# Side-chain replacements in a nanobody against a lipoyl-binding domain-containing protein

The target was a lipoyl-binding domain-containing protein from Lactobacillales.

Target sequence: MQKEVLFPKLSEKIENGVVISLRKEIGEEIHKGEVLYEVETDKAVHEIESTDCGTVLEFKVEEGDTVTVGDVIGTIDEDGVDKNGCKN

Starting nanobody sequence: EVQLVESGGGLVQAGGSLRLFCAASGFAVSENNMAWLRQAPGKRREWVALILADGKTFYADSVKDRFTISRDNAKNTVSLQMNSLKPEDTAIYFCARAKSKSFRLWGQGTQVTVSS

Here is the predicted structure of the unmutated complex.
């Protein structure tokens, strides 16, 4: 099952941020709790963790891009991931 | 020199089939993650199919069960078999290497036009 990764609402006052790093590569597996990307807001850098296991299929943003709550960051595929290996 | 050359495009009636080919030079397709992307008029380029170096394949939901990506390591080519074609599949199709966080290398593309 493919799942879009959306930029979440981090707080009531945060509507956007700048992508400062993407921590995975296309084709790489990500596990629950691993940091997928980092976003800088006017107050801090936020490490955004994956809530699911999967394979990164694409990123729809680049490092340096401004993102707004609800923007698609990328896509992961939850199929084909070893569920026993979902934890590191 | 690193190159990707797409071929096999053309005009086909809805419900028909077409097979695209991508010839790679300067690197081994077997050692890389390879992809097909497409761009329809007035739309962003979108990912269609991905084949990882280890052989796993992934497809965009819009083409799942209709398209098949494969590779021939001896010929250093990647193919896209497209079945049950629809007018919305009309696009320029690009072969690409997925490297790092993006699709960094693609060829000039091959036009696929699906008539109703």
């Amino acid at each position: 099952m493919q799942k879009e990764v959306l930029f979440p609402k981090l707080s009531e006052k945060i509507e956007n941020g700048v992508v400062i790093s993407l921590r995975k590569e296309i084709g790489e597996e990500i596990h629950k709790g691993e940091v997928l990307y980092e976003v800088e807001t006017d107050k801090a850098v936020h490490e955004i963790e994956s809530t699911d296991c999967g394979t990164v299929l694409e990123f729809k943003v680049e490092e340096g891009d401004t993102v707004t709550v609800g923007d698609v960051i990328g896509t992961i595929d939850e199929d084909g991931v070893d569920k026993n290996g979902c934890k590191n | 020199e690193v190159q990707l050359v797409e071929s096999g495009g053309g005009l086909v009636q809805a419900g028909g089939s077409l097979r695209l080919f991508c010839a790679a030079s300067g690197f081994a397709v077997s050692e890389n993650n390879m992809a097909w992307l497409r761009q329809a008029p007035g739309k962003r380029r979108e990912w269609v199919a991905l084949i990882l170096a280890d052989g796993k394949t992934f497809y965009a939901d819009s083409v799942k069960d209709r398209f098949t990506i494969s590779r021939d390591n001896a010929k250093n080519t990647v193919s896209l078999q497209m079945n049950s074609l629809k007018p919305e599949d009309t696009a320029i199709y690009f072969c690409a290497r997925a490297k790092s966080k993006s699709f960094r290398l693609w060829g000039q593309g091959t036009q696929v036009t699906v008539s109703s």

All structures were computed rather than measured, and every statement about binding is a prediction drawn from those models.

## 1. L52→T and K101→I

Replacing two residues of the starting nanobody, L52→T in CDR2 and K101→I in CDR3, was predicted to weaken binding. L52 had rested against target G27, while K101 had lain against target L22 and F59 and hydrogen-bonded to the L22 backbone. The variant could not be placed reliably, so its contacts were unknown. The starting design remained the reference, the best design so far.

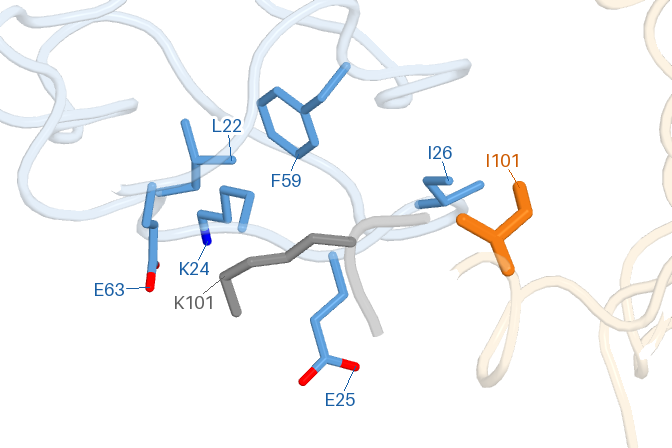
K101→I overlaid on the earlier pose near target L22, K24 and F59, with the old side chain gray, the new one orange and target residues blue. Dashes in these pictures mark polar contacts in a single prediction; the text counts only contacts that most of the models share.

## 2. K101→S and F103→Y

The CDR3 replacements K101→S and F103→Y were predicted to strengthen binding greatly. S101 stayed against target L22 and F59, but its hydrogen bond went to the backbone of target K24 instead of L22. Y103 preserved the ring's contacts with target I26 and E58 and added a hydrogen bond to the target L57 backbone, presumably through its hydroxyl. Either change could have supplied the gain, and both entered the reference.

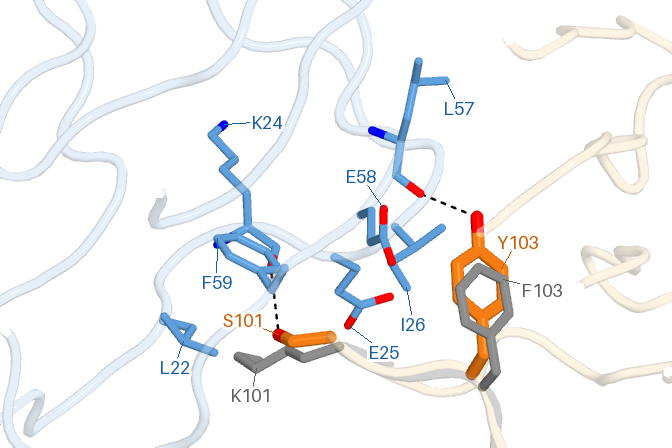
K101→S and F103→Y with target L22, K24, I26, L57, E58 and F59.

## 3. L52→Y and F58→H

In CDR2, L52→Y with F58→H was expected to hurt badly. Binder L52 had touched target G27, and binder F58 had covered target T55, L57 and D77. No dependable binding arrangement emerged for the variant. Tyrosine may have been too bulky beside the glycine, or histidine too polar to substitute for phenylalanine. Neither was kept.

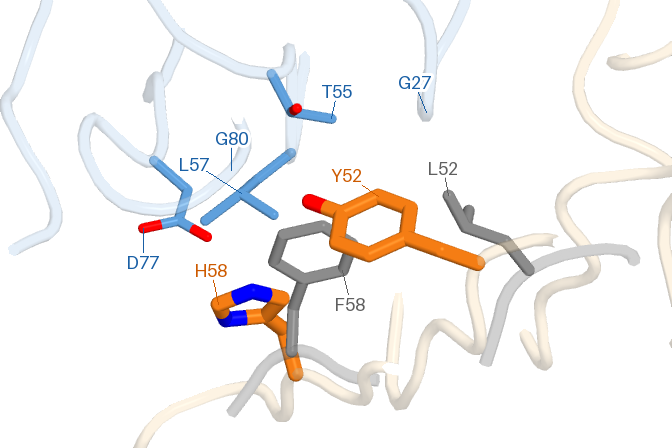
L52→Y and F58→H with target G27, T55, L57 and D77.

## 4. N33→L and A98→V

Weaker binding was predicted for N33→L in CDR1 combined with A98→V in CDR3. N33 had hydrogen-bonded to the backbone of target I26, whereas leucine, which has no polar side-chain group, only grazed target I26 and G27. V98 still contacted target I26 as alanine had, but binder L50 no longer did. The missing bond and the disturbed packing were both plausible causes, and the reference stood.

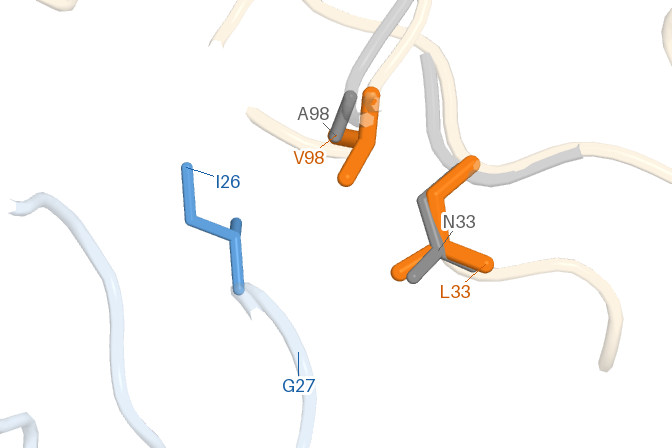
N33→L and A98→V beside target I26 and G27.

## 5. A98→W and S102→N

This round paired A98→W with S102→N and was predicted to weaken binding sharply. Binder A98 had fitted against target I26, which S102 only brushed. The modelled complex became too uncertain to show new contacts. Crowding by tryptophan in a space previously filled by a methyl group seemed likely, although the asparagine's effect could not be separated. The pair was discarded.

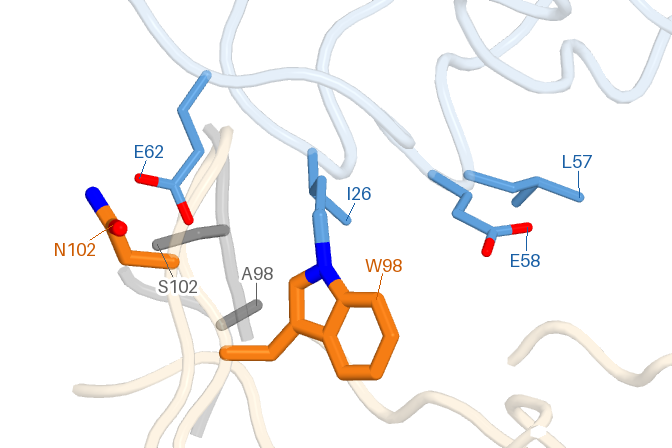
A98→W and S102→N with target I26, L57, E58 and E62.

## 6. Y59→D and Y103→M

The binder replacements Y59→D and Y103→M were expected to hurt considerably. D59 retained the hydrogen bond to target Q2, which used the binder's backbone. M103 still touched target I26 but lost the tyrosine's contact with target E58 and its bond to the target L57 backbone. These losses pointed to position 103, without excluding a cost from the aspartate. Both tyrosines stayed in the reference.

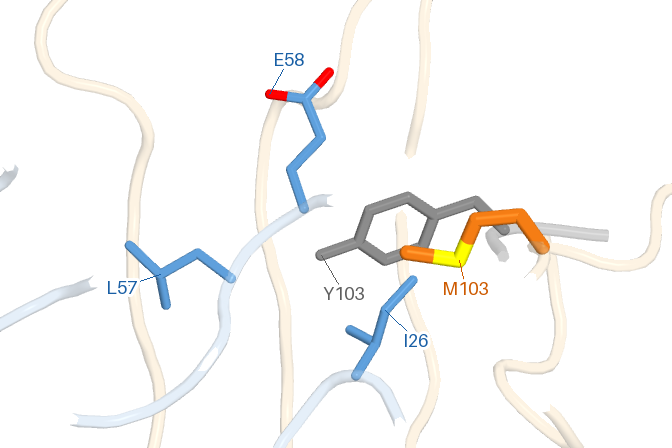
Y103→M with target I26, L57 and E58.

## 7. L50→V and Y103→H

Much weaker binding was predicted with L50→V and Y103→H. Both original residues had lain against target I26, and Y103 had also engaged target L57 and E58. The variant's position on the target was unresolved. Since both new side chains were shorter, they may have left that isoleucine poorly enclosed and the target backbone out of reach. The reference was unchanged.

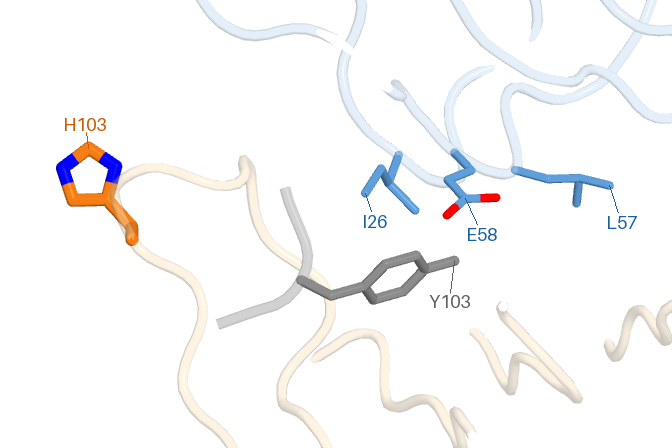
Y103→H superimposed on the earlier pose, with target I26, L57 and E58.

## 8. L52→I and S101→D

Together, L52→I and S101→D were predicted to weaken binding and were not retained. Isoleucine, which branches closer to the backbone than leucine, reduced the contact with target G27 to a glancing one. D101 remained against target L22 and F59 but lost the hydrogen bond to the target K24 backbone. Unlike serine, a charged aspartate side chain cannot donate such a bond, which may explain its disappearance.

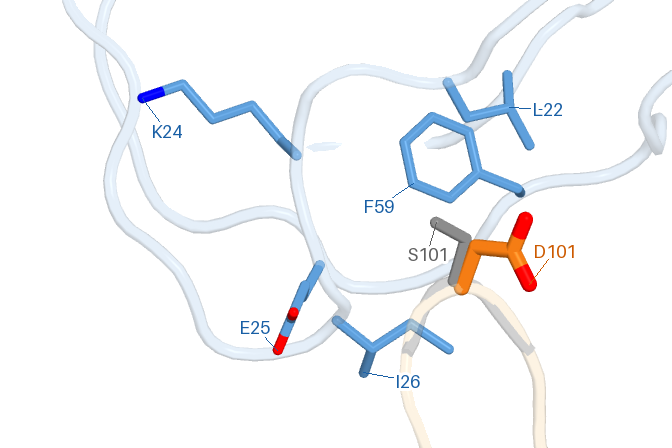
S101→D with target L22, K24, E25 and F59.

## 9. L52→W and Y59→V

Introducing L52→W and Y59→V into CDR2 was expected to hurt severely. In the reference, L52 met target G27 and the Y59 backbone bonded to target Q2, but the variant gave no trustworthy complex for comparison. Leucine may have suited position 52 through its particular shape, since smaller, isomeric and larger substitutes had all appeared in poorer designs, though never alone. This pair was also dropped.

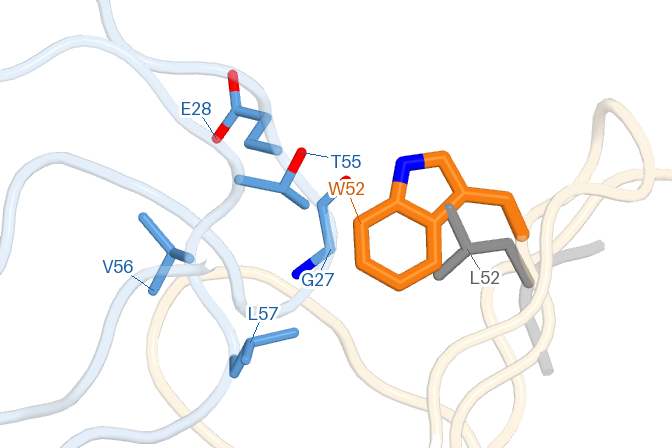
L52→W with target G27, E28, T55, V56 and L57.

## 10. K56→R and Y103→R

The arginine replacements K56→R and Y103→R were predicted to weaken binding greatly. Binder K56 had formed a salt bridge with target E29, and Y103 had engaged target I26, L57 and E58. With no reliable placement, the cause could only be inferred. R56 conserved the positive charge, whereas R103 exchanged a ring for a charged chain beside a hydrophobic residue, making it the likelier culprit. The reference held.

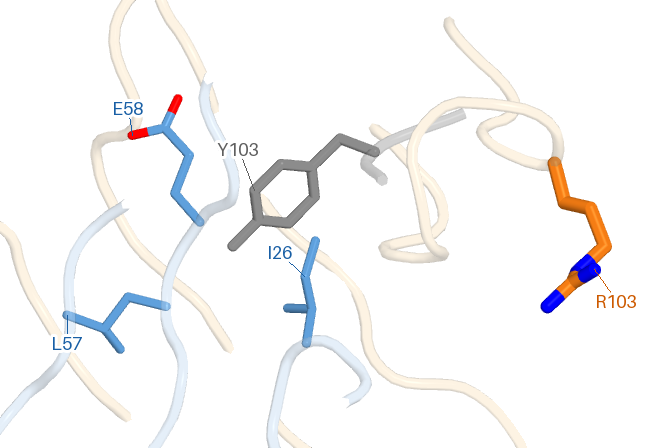
Y103→R laid onto the earlier pose beside target I26, L57 and E58.

## 11. F58→R and Y103→A

A large loss of binding was predicted for the binder replacements F58→R and Y103→A, and neither was adopted. They removed the ring lying over target T55, L57 and D77 as well as the ring lying against target I26 and E58. The model did not settle on a credible arrangement, plausibly because so much aromatic packing surface had gone at once.

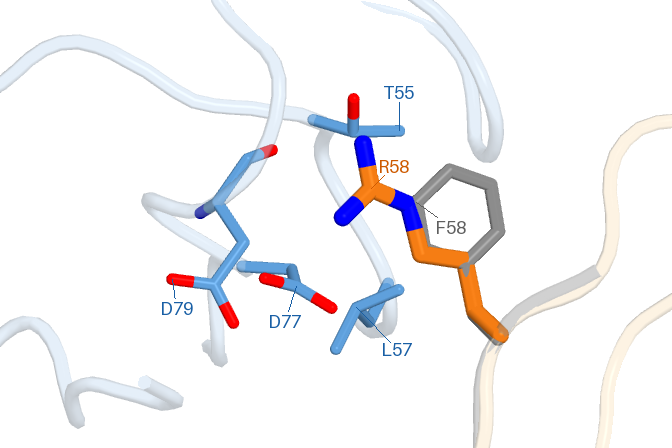
F58→R overlaid on the earlier pose, with target T55, L57, D77 and D79.

## 12. S102→T and Y103→M

Combining S102→T with Y103→M was expected to hurt substantially. S102 had only skimmed target I26, while Y103 had supplied close packing and the bond to target L57. The new contacts could not be established, and the variant was set aside. Methionine had also accompanied a large predicted loss in round 6, with a different partner, suggesting that hydrophobicity alone was insufficient at binder position 103.

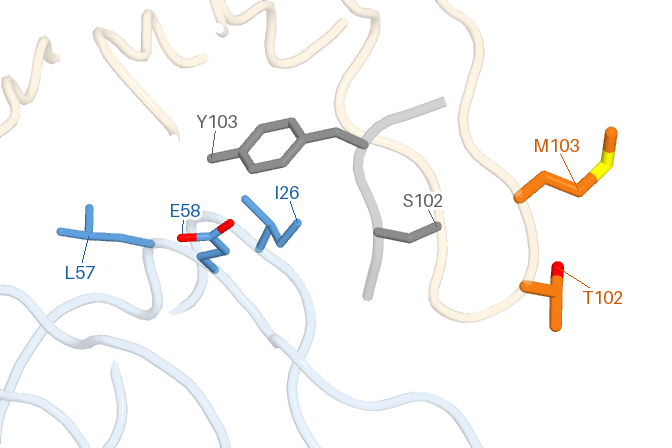
S102→T and Y103→M placed on the earlier pose near target I26, L57 and E58.

## 13. S101→D and S102→T

The adjacent replacements S101→D and S102→T were predicted to weaken binding. As in round 8, D101 kept its contacts with target L22 and F59 but lacked the bond to target K24. T102 grazed target I26 much as serine had, while binder L50 lost contact with it. A negative charge at position 101 may also have been unwelcome on this acidic target. Both serines were retained.

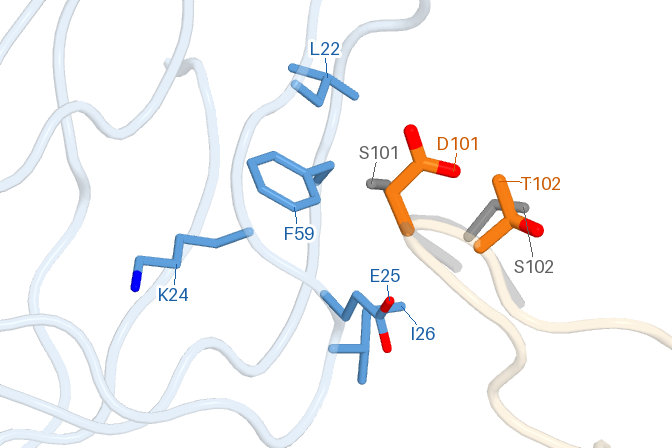
S101→D and S102→T with target L22, K24, E25, I26 and F59.

## 14. K56→R and K99→E

Making K56→R alongside K99→E was expected to help, and the variant became the reference. R56 maintained the salt bridge with target E29, and binder position 99 had no persistent target contact before or after. The contacts therefore did not explain the gain. The result did show that R56 could be accommodated, supporting the suspicion that R103 caused the loss in round 10.

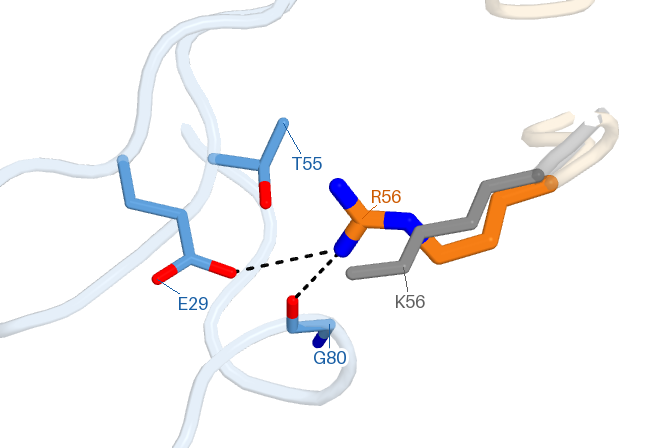
K56→R with target E29, T55 and G80.

## 15. F58→D and S102→R

Against the updated reference, F58→D with S102→R was predicted to weaken binding drastically. Binder F58 had covered target T55, L57 and D77, whereas S102 scarcely reached target I26. The variant had no convincing placement and was rejected. Aspartate would have removed the ring and brought a negative charge near target D77, a plausible double penalty, although the arginine might also have contributed.

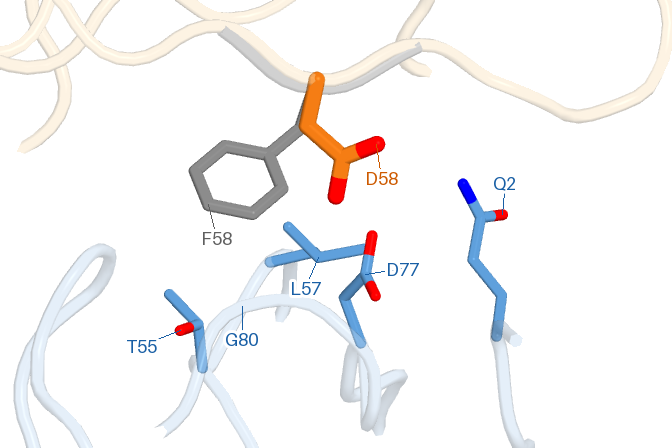
F58→D superimposed on the earlier pose, with target Q2, T55, L57 and D77.

## 16. Y59→E and S102→K

The binder replacements Y59→E and S102→K were predicted to strengthen binding, and both were carried forward. Where serine had merely brushed target I26, K102 lay against target E62 and formed a salt bridge with it. Binder E59 kept its backbone bond to target Q2, and framework residue D61 gained packing and a backbone bond to the same glutamine. These additions apparently outweighed the loss of the bond between binder S101 and target K24, though neither replacement was tested alone.

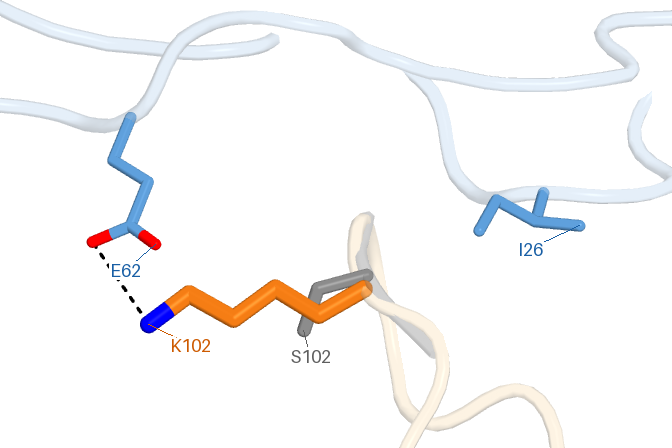
S102→K with target I26 and E62.

## The resulting design and the target's preferences

The best design came from round 16 and was predicted to bind far more strongly than the starting nanobody. It carried K56→R, Y59→E, K99→E, K101→S, S102→K and F103→Y.

Final sequence: EVQLVESGGGLVQAGGSLRLFCAASGFAVSENNMAWLRQAPGKRREWVALILADGRTFEADSVKDRFTISRDNAKNTVSLQMNSLKPEDTAIYFCARAESSKYRLWGQGTQVTVSS

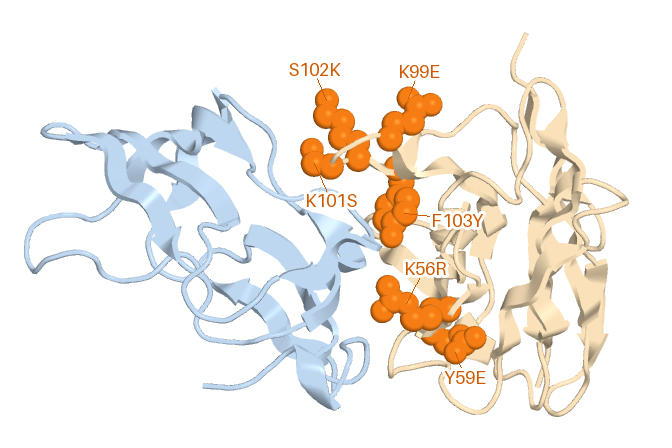
The whole final complex, with the target pale blue, the binder pale orange and side chains that differ from the start as orange spheres.

Because replacements always came in pairs, preferences at single positions remained inferences. The predictions favored enclosing target I26 with binder L50, a small A98 and Y103, while binder N33 and the S100 backbone hydrogen-bonded to its main chain. Tyrosine at 103 offered both a ring for packing and a hydroxyl for the target L57 backbone, and every variant that removed it fared far worse. Nearby, the favored designs kept binder L52 against target G27 and binder F58 over target T55, L57 and D77. Framework W47 also contacted target Q2 and L57 but was never varied.

Around this core, the predictions favored positive binder side chains facing the target's acidic ones: arginine or lysine at 56 for target E29, and lysine at 102 for target E62. Serine was the preferred residue at binder position 101, although its hydrogen bond was not indispensable, and binder position 59 made its contact through the backbone. The predictions argued against aspartate at binder position 101, leucine at 33, added bulk at 98 and reshaping the leucines at 50 and 52. Most consistently, they argued against giving up the binder's F58 or Y103.